Scientist: Which surface of the target, a bacterial YCII-related domain-containing protein, does this 68-residue minibinder cover?

Target: MSRYRLVVLSEPTAGKEDEYNEWYDQQHLGDLVAVDGIESAQRFRRVDGLPSEAAQVAPQRYLALYEIETDNIEDVLGDLMKRAGTTAMPISEALDLANATPWVFEEIGEPRKSEPPVS

Starting binder: GFNALADELERAMAQGEPDEVAISIFERAFDAAENEPVSGEQRKRNMLRAFLLFWALLKYLKLKKLAQ

The two are predicted to dock like this:
Amino acid sequence: MSRYRLVVLSEPTAGKEDEYNEWYDQQHLGDLVAVDGIESAQRFRRVDGLPSEAAQVAPQRYLALYEIETDNIEDVLGDLMKRAGTTAMPISEALDLANATPWVFEEIGEPRKSEPPVS
Amino acid sequence: GFNALADELERAMAQGEPDEVAISIFERAFDAAENEPVSGEQRKRNMLRAFLLFWALLKYLKLKKLAQ
């Protein structure tokens, strides 16, 4: 099996942030993990107030990160595309699609974990 | 094949073709990505491109809706 990450940066439609977060948390994450091969889903919010002079800041405020484990990434993506926008995976009007940006990354190494202190 | 259909979809969206035309081309491209007799590596690349075109199509349909 190979490991992948589906990375989606997105924004709420103007004035619909509460509806966007409710749909994402109460409906969308569950619909995504129902796809065979998507093992987990977690949402994150961009940390605001950091100076941008030394680093690039994502234009979207929200990140959804999906862990995928599969022998066939094409089957996972195909299943996802067949569900999206149907009753199995409704897409809220509170999602600003023009600012939604998906990426797929493949794992190229094992995770490295911090070591406990020796003393 | 898939590449020709993918190119056709990109042109249709760039030219502002009706929603049902763009959807029909995508459906044919998606079918080709799933079923075309190509190497496993080429099928993976085709499906990844189809996934990106799917997002582009969703944006296309939303933008035309807003323009009306």

Colleague: A largely hydrophobic patch spanning a helix, neighbouring strands and a loop, with charged residues at its rim. The binder meets it mainly with its third helix. All structures and binding effects here are computed, not measured.

Scientist: What happens with leucine in place of the binder's Phe30, aspartate in place of Arg43 and glutamate in place of Phe51?

Colleague: The variant is a far poorer predicted binder and cannot be placed reliably on the target. Phe51 originally sits among the target's Leu6, Leu77, Leu80, Met81, Pro102 and Val104. Burying a charge there is probably costly, though the other changes may contribute.

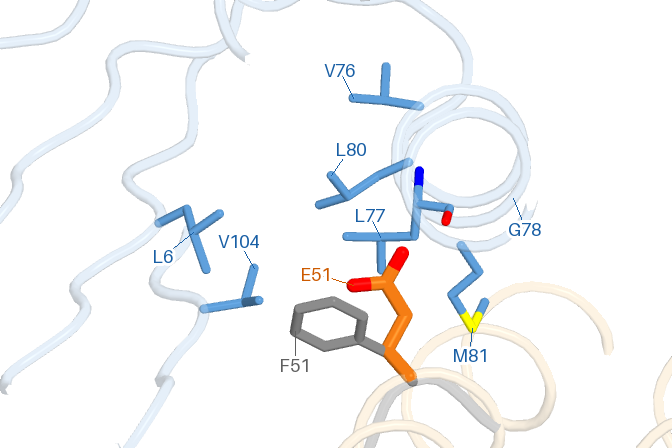
Glutamate in place of Phe51, overlaid on the earlier pose near the target's Leu6, Leu77 and Met81, with the old side chain gray, the new orange and the target blue. Here and below, any dashes link polar atoms that lie close in one sampled model; the description keeps to bonds found in a majority of the models.

Scientist: And glutamate in place of Asp7, phenylalanine in place of Met47 and tyrosine in place of Lys62?

Colleague: That is predicted to strengthen binding and becomes the running best. Position 47 keeps the target's Glu74 and trades Met81 for Gly78, where the absent side chain may leave room for a ring. Tyr62 retains the contact with the target's Leu97, and Glu7 lies outside the interface. No single change can be credited.

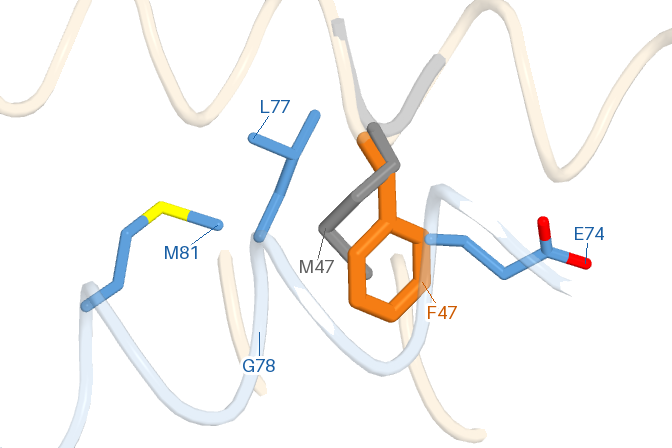
Phenylalanine in place of Met47, beside the target's Glu74, Gly78 and Met81.

Scientist: From there, aspartate in place of Glu34, phenylalanine in place of Leu58 and leucine in place of Tyr62?

Colleague: They are predicted to destabilize the complex greatly. Phe58 extends beyond the target's Leu97 to Ala84 and Ile91, but the shorter Asp34 loses the salt bridge to its Lys82. Leu62 still touches Leu97. Added contacts evidently guarantee nothing.

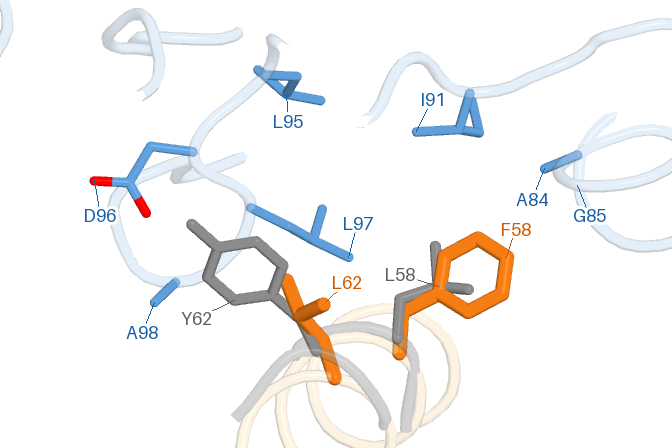
Leucine in place of Tyr62 and phenylalanine in place of Leu58, near the target's Ala84, Ile91 and Leu97.

Scientist: What about leucine in place of Phe51, isoleucine in place of Phe54 and arginine in place of Lys59?

Colleague: Predicted binding weakens sharply, and no dependable pose emerges. Both original rings rest against the target's Met81, so smaller side chains may leave gaps, although Arg59 could also matter.

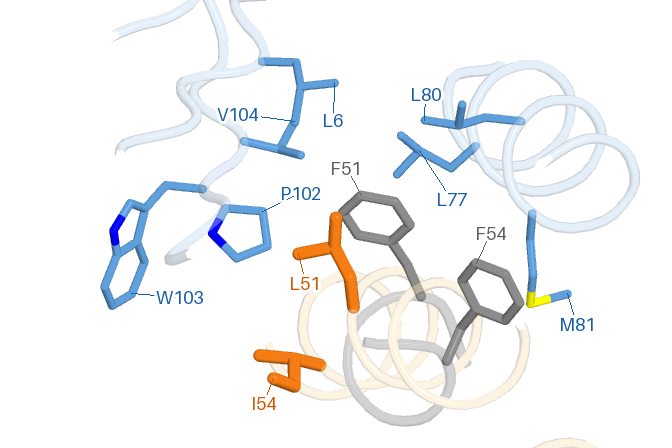
Leucine in place of Phe51 and isoleucine in place of Phe54, near the target's Leu77, Leu80 and Met81.

Scientist: Histidine in place of Phe47?

Colleague: Predicted binding is essentially unchanged, so Phe47 stays. Histidine keeps the target's Glu74 but loses Gly78, suggesting that this spot tolerates a more polar ring.

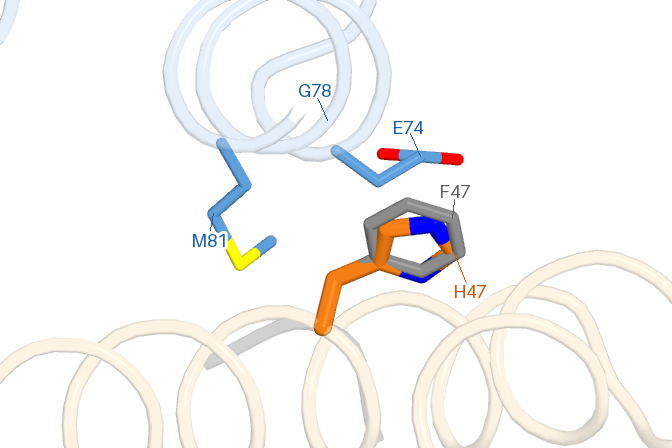
Histidine in place of Phe47, beside the target's Glu74 and Gly78.

Scientist: Leucine in place of Tyr62, by itself?

Colleague: That makes a much poorer predicted binder. Both side chains touch the target's Leu97, so the contacts leave the drop unexplained.

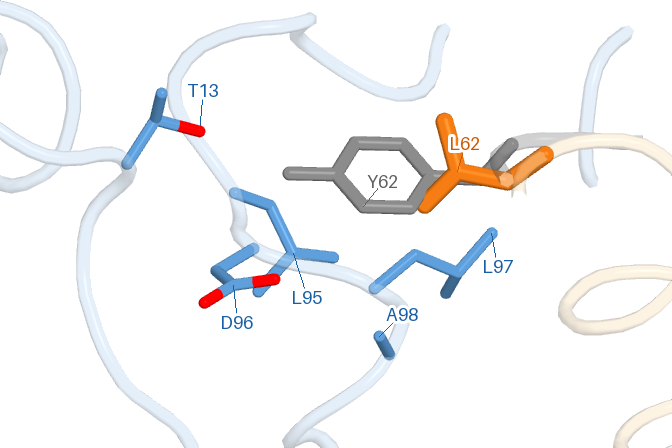
Leucine in place of Tyr62, near the target's Asp96 and Leu97.

Scientist: And arginine in place of Tyr62?

Colleague: It is a comparable predicted binder, and Tyr62 remains. Arginine keeps the target's Leu97, adding a salt bridge to Glu93 and hydrogen bonds to the backbone of Ser92 and Leu95. This loop may prefer a long, polar-tipped partner, which leucine is not.

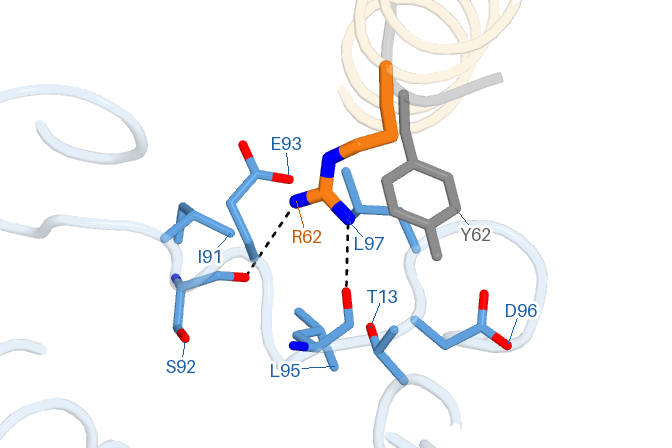
Arginine in place of Tyr62, beside the target's Ser92, Glu93, Leu95 and Leu97.

Scientist: How about aspartate in place of Glu34, glutamate in place of Phe54 and lysine in place of Leu63?

Colleague: Together they are predicted to weaken binding severely. The bridge to the target's Lys82 disappears again, and position 63 loses its marginal contact with Ala98. Glu54 gives up the target's Ala84 and sets a charge against nonpolar Met81, a plausible but unisolated cost.

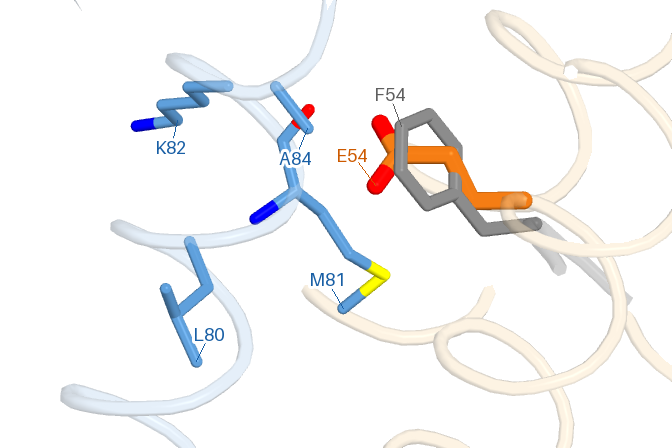
Glutamate in place of Phe54, near the target's Met81 and Ala84.

Scientist: Leucine in place of Lys59?

Colleague: The complex is predicted to be destabilized. Leucine touches the target's Leu97 as well as Ala98, but the binder's Leu58 loses Leu97. The new contact may merely displace an existing one.

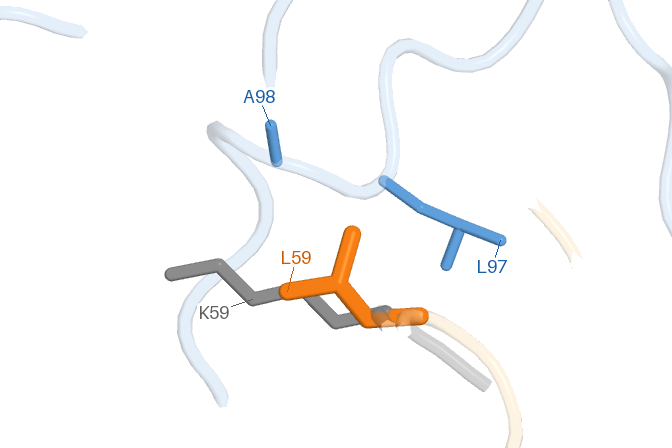
Leucine in place of Lys59, beside the target's Leu97 and Ala98.

Scientist: Just leucine in place of Phe30?

Colleague: This is a poorer predicted binder. On the binder's second helix, leucine still meets the target's Met81 and Lys82 but misses Gly78, which the broader ring presumably covers more easily.

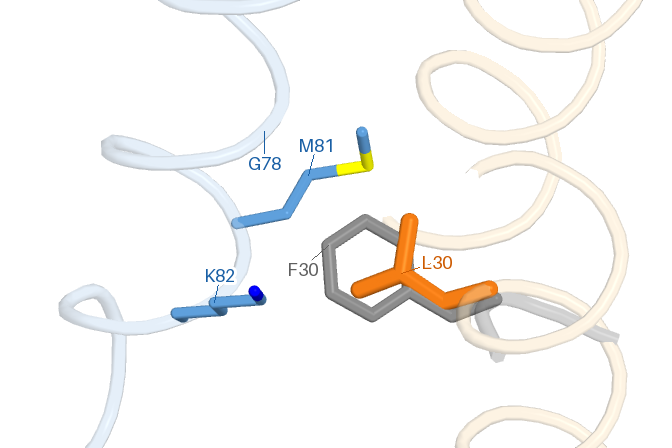
Leucine in place of Phe30, near the target's Gly78, Met81 and Lys82.

Scientist: Methionine in place of Phe51?

Colleague: It is predicted to destabilize the complex substantially. Methionine holds the target's Leu77 and Val104 but loses Leu6, Leu80, Met81 and Pro102. Hydrophobicity alone seems insufficient without the ring's shape.

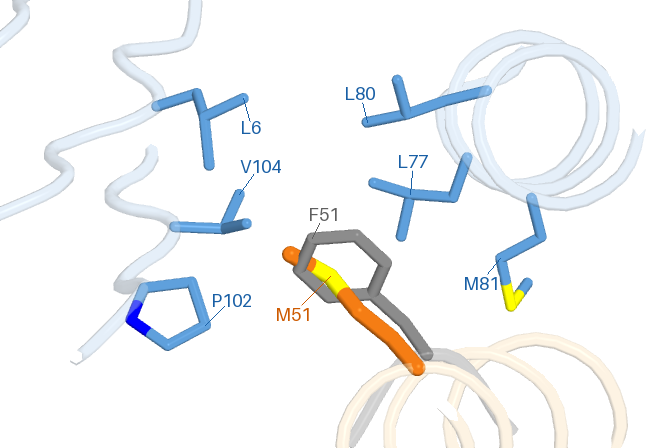
Methionine in place of Phe51, among the target's Leu6, Leu77, Leu80 and Val104.

Scientist: And methionine in place of Trp55?

Colleague: Predicted binding holds about level, and Trp55 stays. Methionine keeps the target's Pro102 while giving up Leu97 and Ala100, so those contacts appear dispensable here.

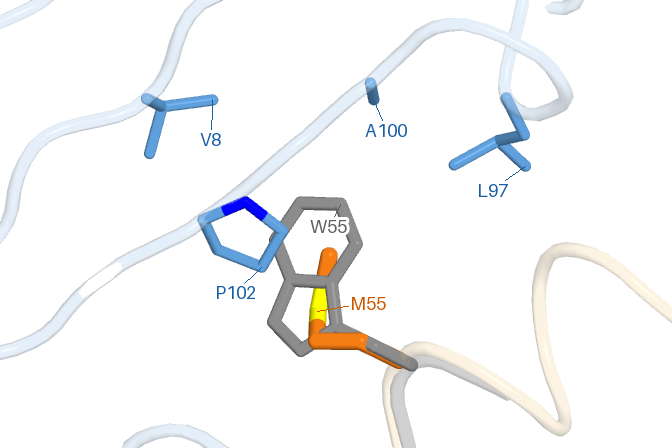
Methionine in place of Trp55, near the target's Leu97, Ala100 and Pro102.

Scientist: Leucine in place of Ala50?

Colleague: This is predicted to stabilize the complex and becomes the running best. Both residues touch the target's Met81, but leucine probably buries more of it. The binder's Phe47 also trades Gly78 for Met81, while its Leu48 loses Leu77 and Phe51 loses Pro102.

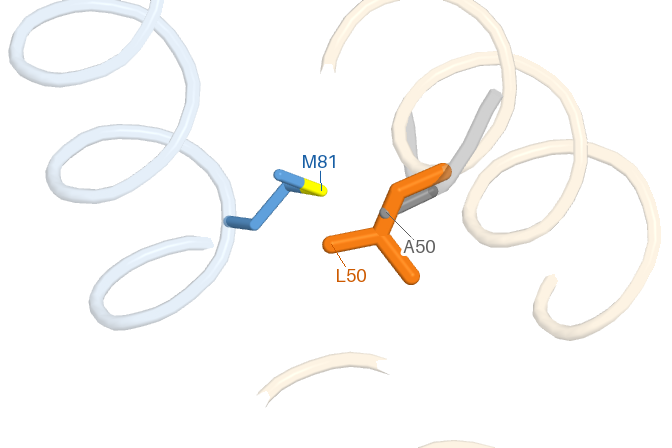
Leucine in place of Ala50, against the target's Met81.

Scientist: On that design, isoleucine in place of Phe51?

Colleague: The result is a far poorer predicted binder. Isoleucine retains only the target's Leu77, losing Leu6, Leu80, Met81 and Val104. Its short, branched side chain apparently cannot fill the pocket.

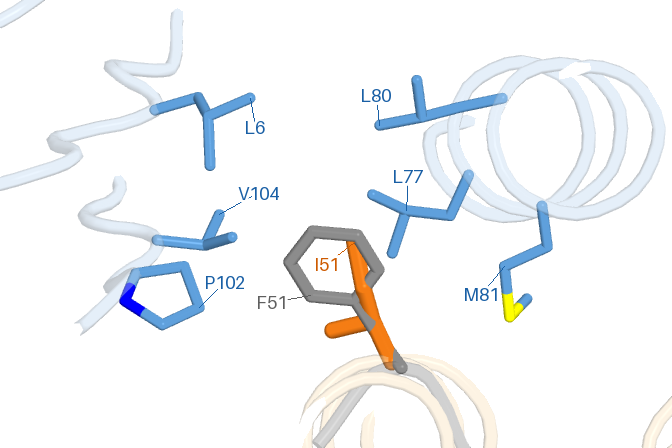
Isoleucine in place of Phe51, among the target's Leu6, Leu77, Met81 and Val104.

Scientist: Alanine in place of Leu52, aspartate in place of Leu58 and glycine in place of Lys59?

Colleague: The combination is predicted to weaken binding greatly. Position 52 no longer grazes the target's Pro102, position 59 loses Ala98, and Asp58 puts a charge against Leu97. Glycine may also loosen the helix, but these effects cannot be separated.

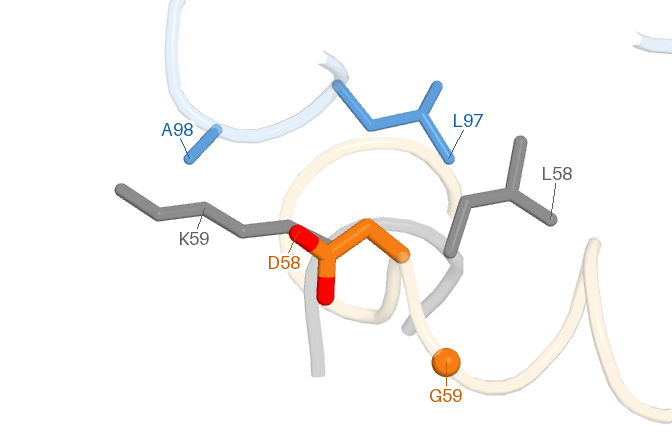
Aspartate in place of Leu58 and glycine in place of Lys59, near the target's Leu97 and Ala98.

Scientist: Valine in place of Leu50, lysine in place of Phe51 and arginine in place of Lys59?

Colleague: Predicted binding falls steeply, leaving no trustworthy docked structure. A positive charge probably suits the hydrophobic pocket no better than a negative one, and valine offers less cover for the target's Met81. Neither is isolated here.

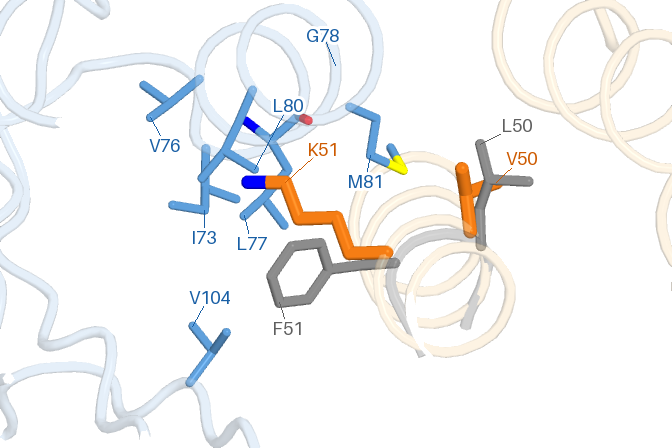
Lysine in place of Phe51 and valine in place of Leu50, overlaid on the earlier pose near the target's Leu77, Leu80 and Met81.

Scientist: Glutamate in place of Ala4, lysine in place of Val21 and lysine in place of Arg43?

Colleague: Predicted binding hardly moves, so the running best stands. Positions 4 and 21 lie off the interface. Lys43 only brushes the target's Glu74, suggesting that arginine's salt bridge there is not essential.

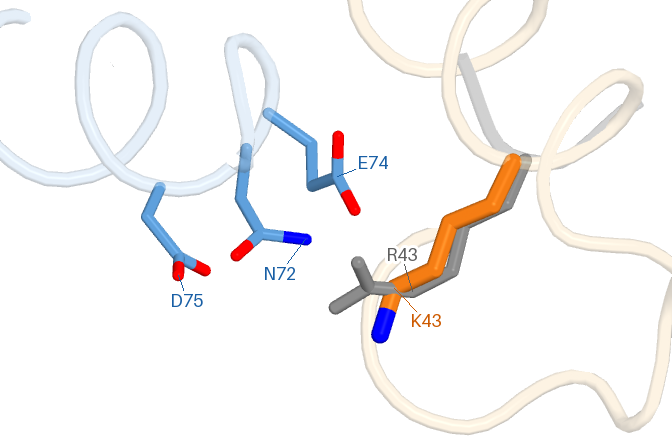
Lysine in place of Arg43, near the target's Glu74 and Asp75.

Scientist: Which design is best overall?

Colleague: The one carrying Glu7, Phe47, Leu50 and Tyr62. It is a far better predicted binder than the start, with a confidently modelled interface.

Final binder: GFNALAEELERAMAQGEPDEVAISIFERAFDAAENEPVSGEQRKRNFLRLFLLFWALLKYLYLKKLAQ

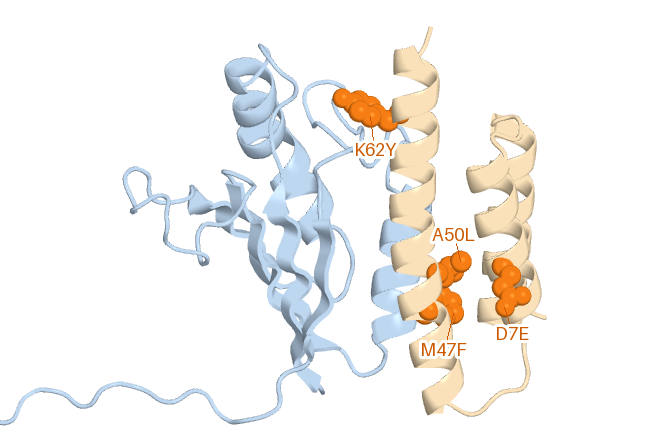
The final complex, with the target pale blue, the binder pale orange and side chains that differ from the start as orange spheres.

Scientist: So what does this target want from a binder?

Colleague: The predictions favor, above all, phenylalanine at binder position 51, filling the pocket around the target's Leu6, Leu77, Leu80 and Val104. They also favor surrounding its Met81 with the binder's Phe30, Leu50 and probably Phe54. Along the target's loop, they prefer tyrosine or arginine over leucine at binder position 62, and lysine over leucine at 59. Position 47 accepts histidine, and 55 accepts methionine. Avoid smaller side chains at 30 and 51. Charges at 51, 54 or 58 and shortening Glu34 also look unfavorable, though that evidence comes only from combined changes.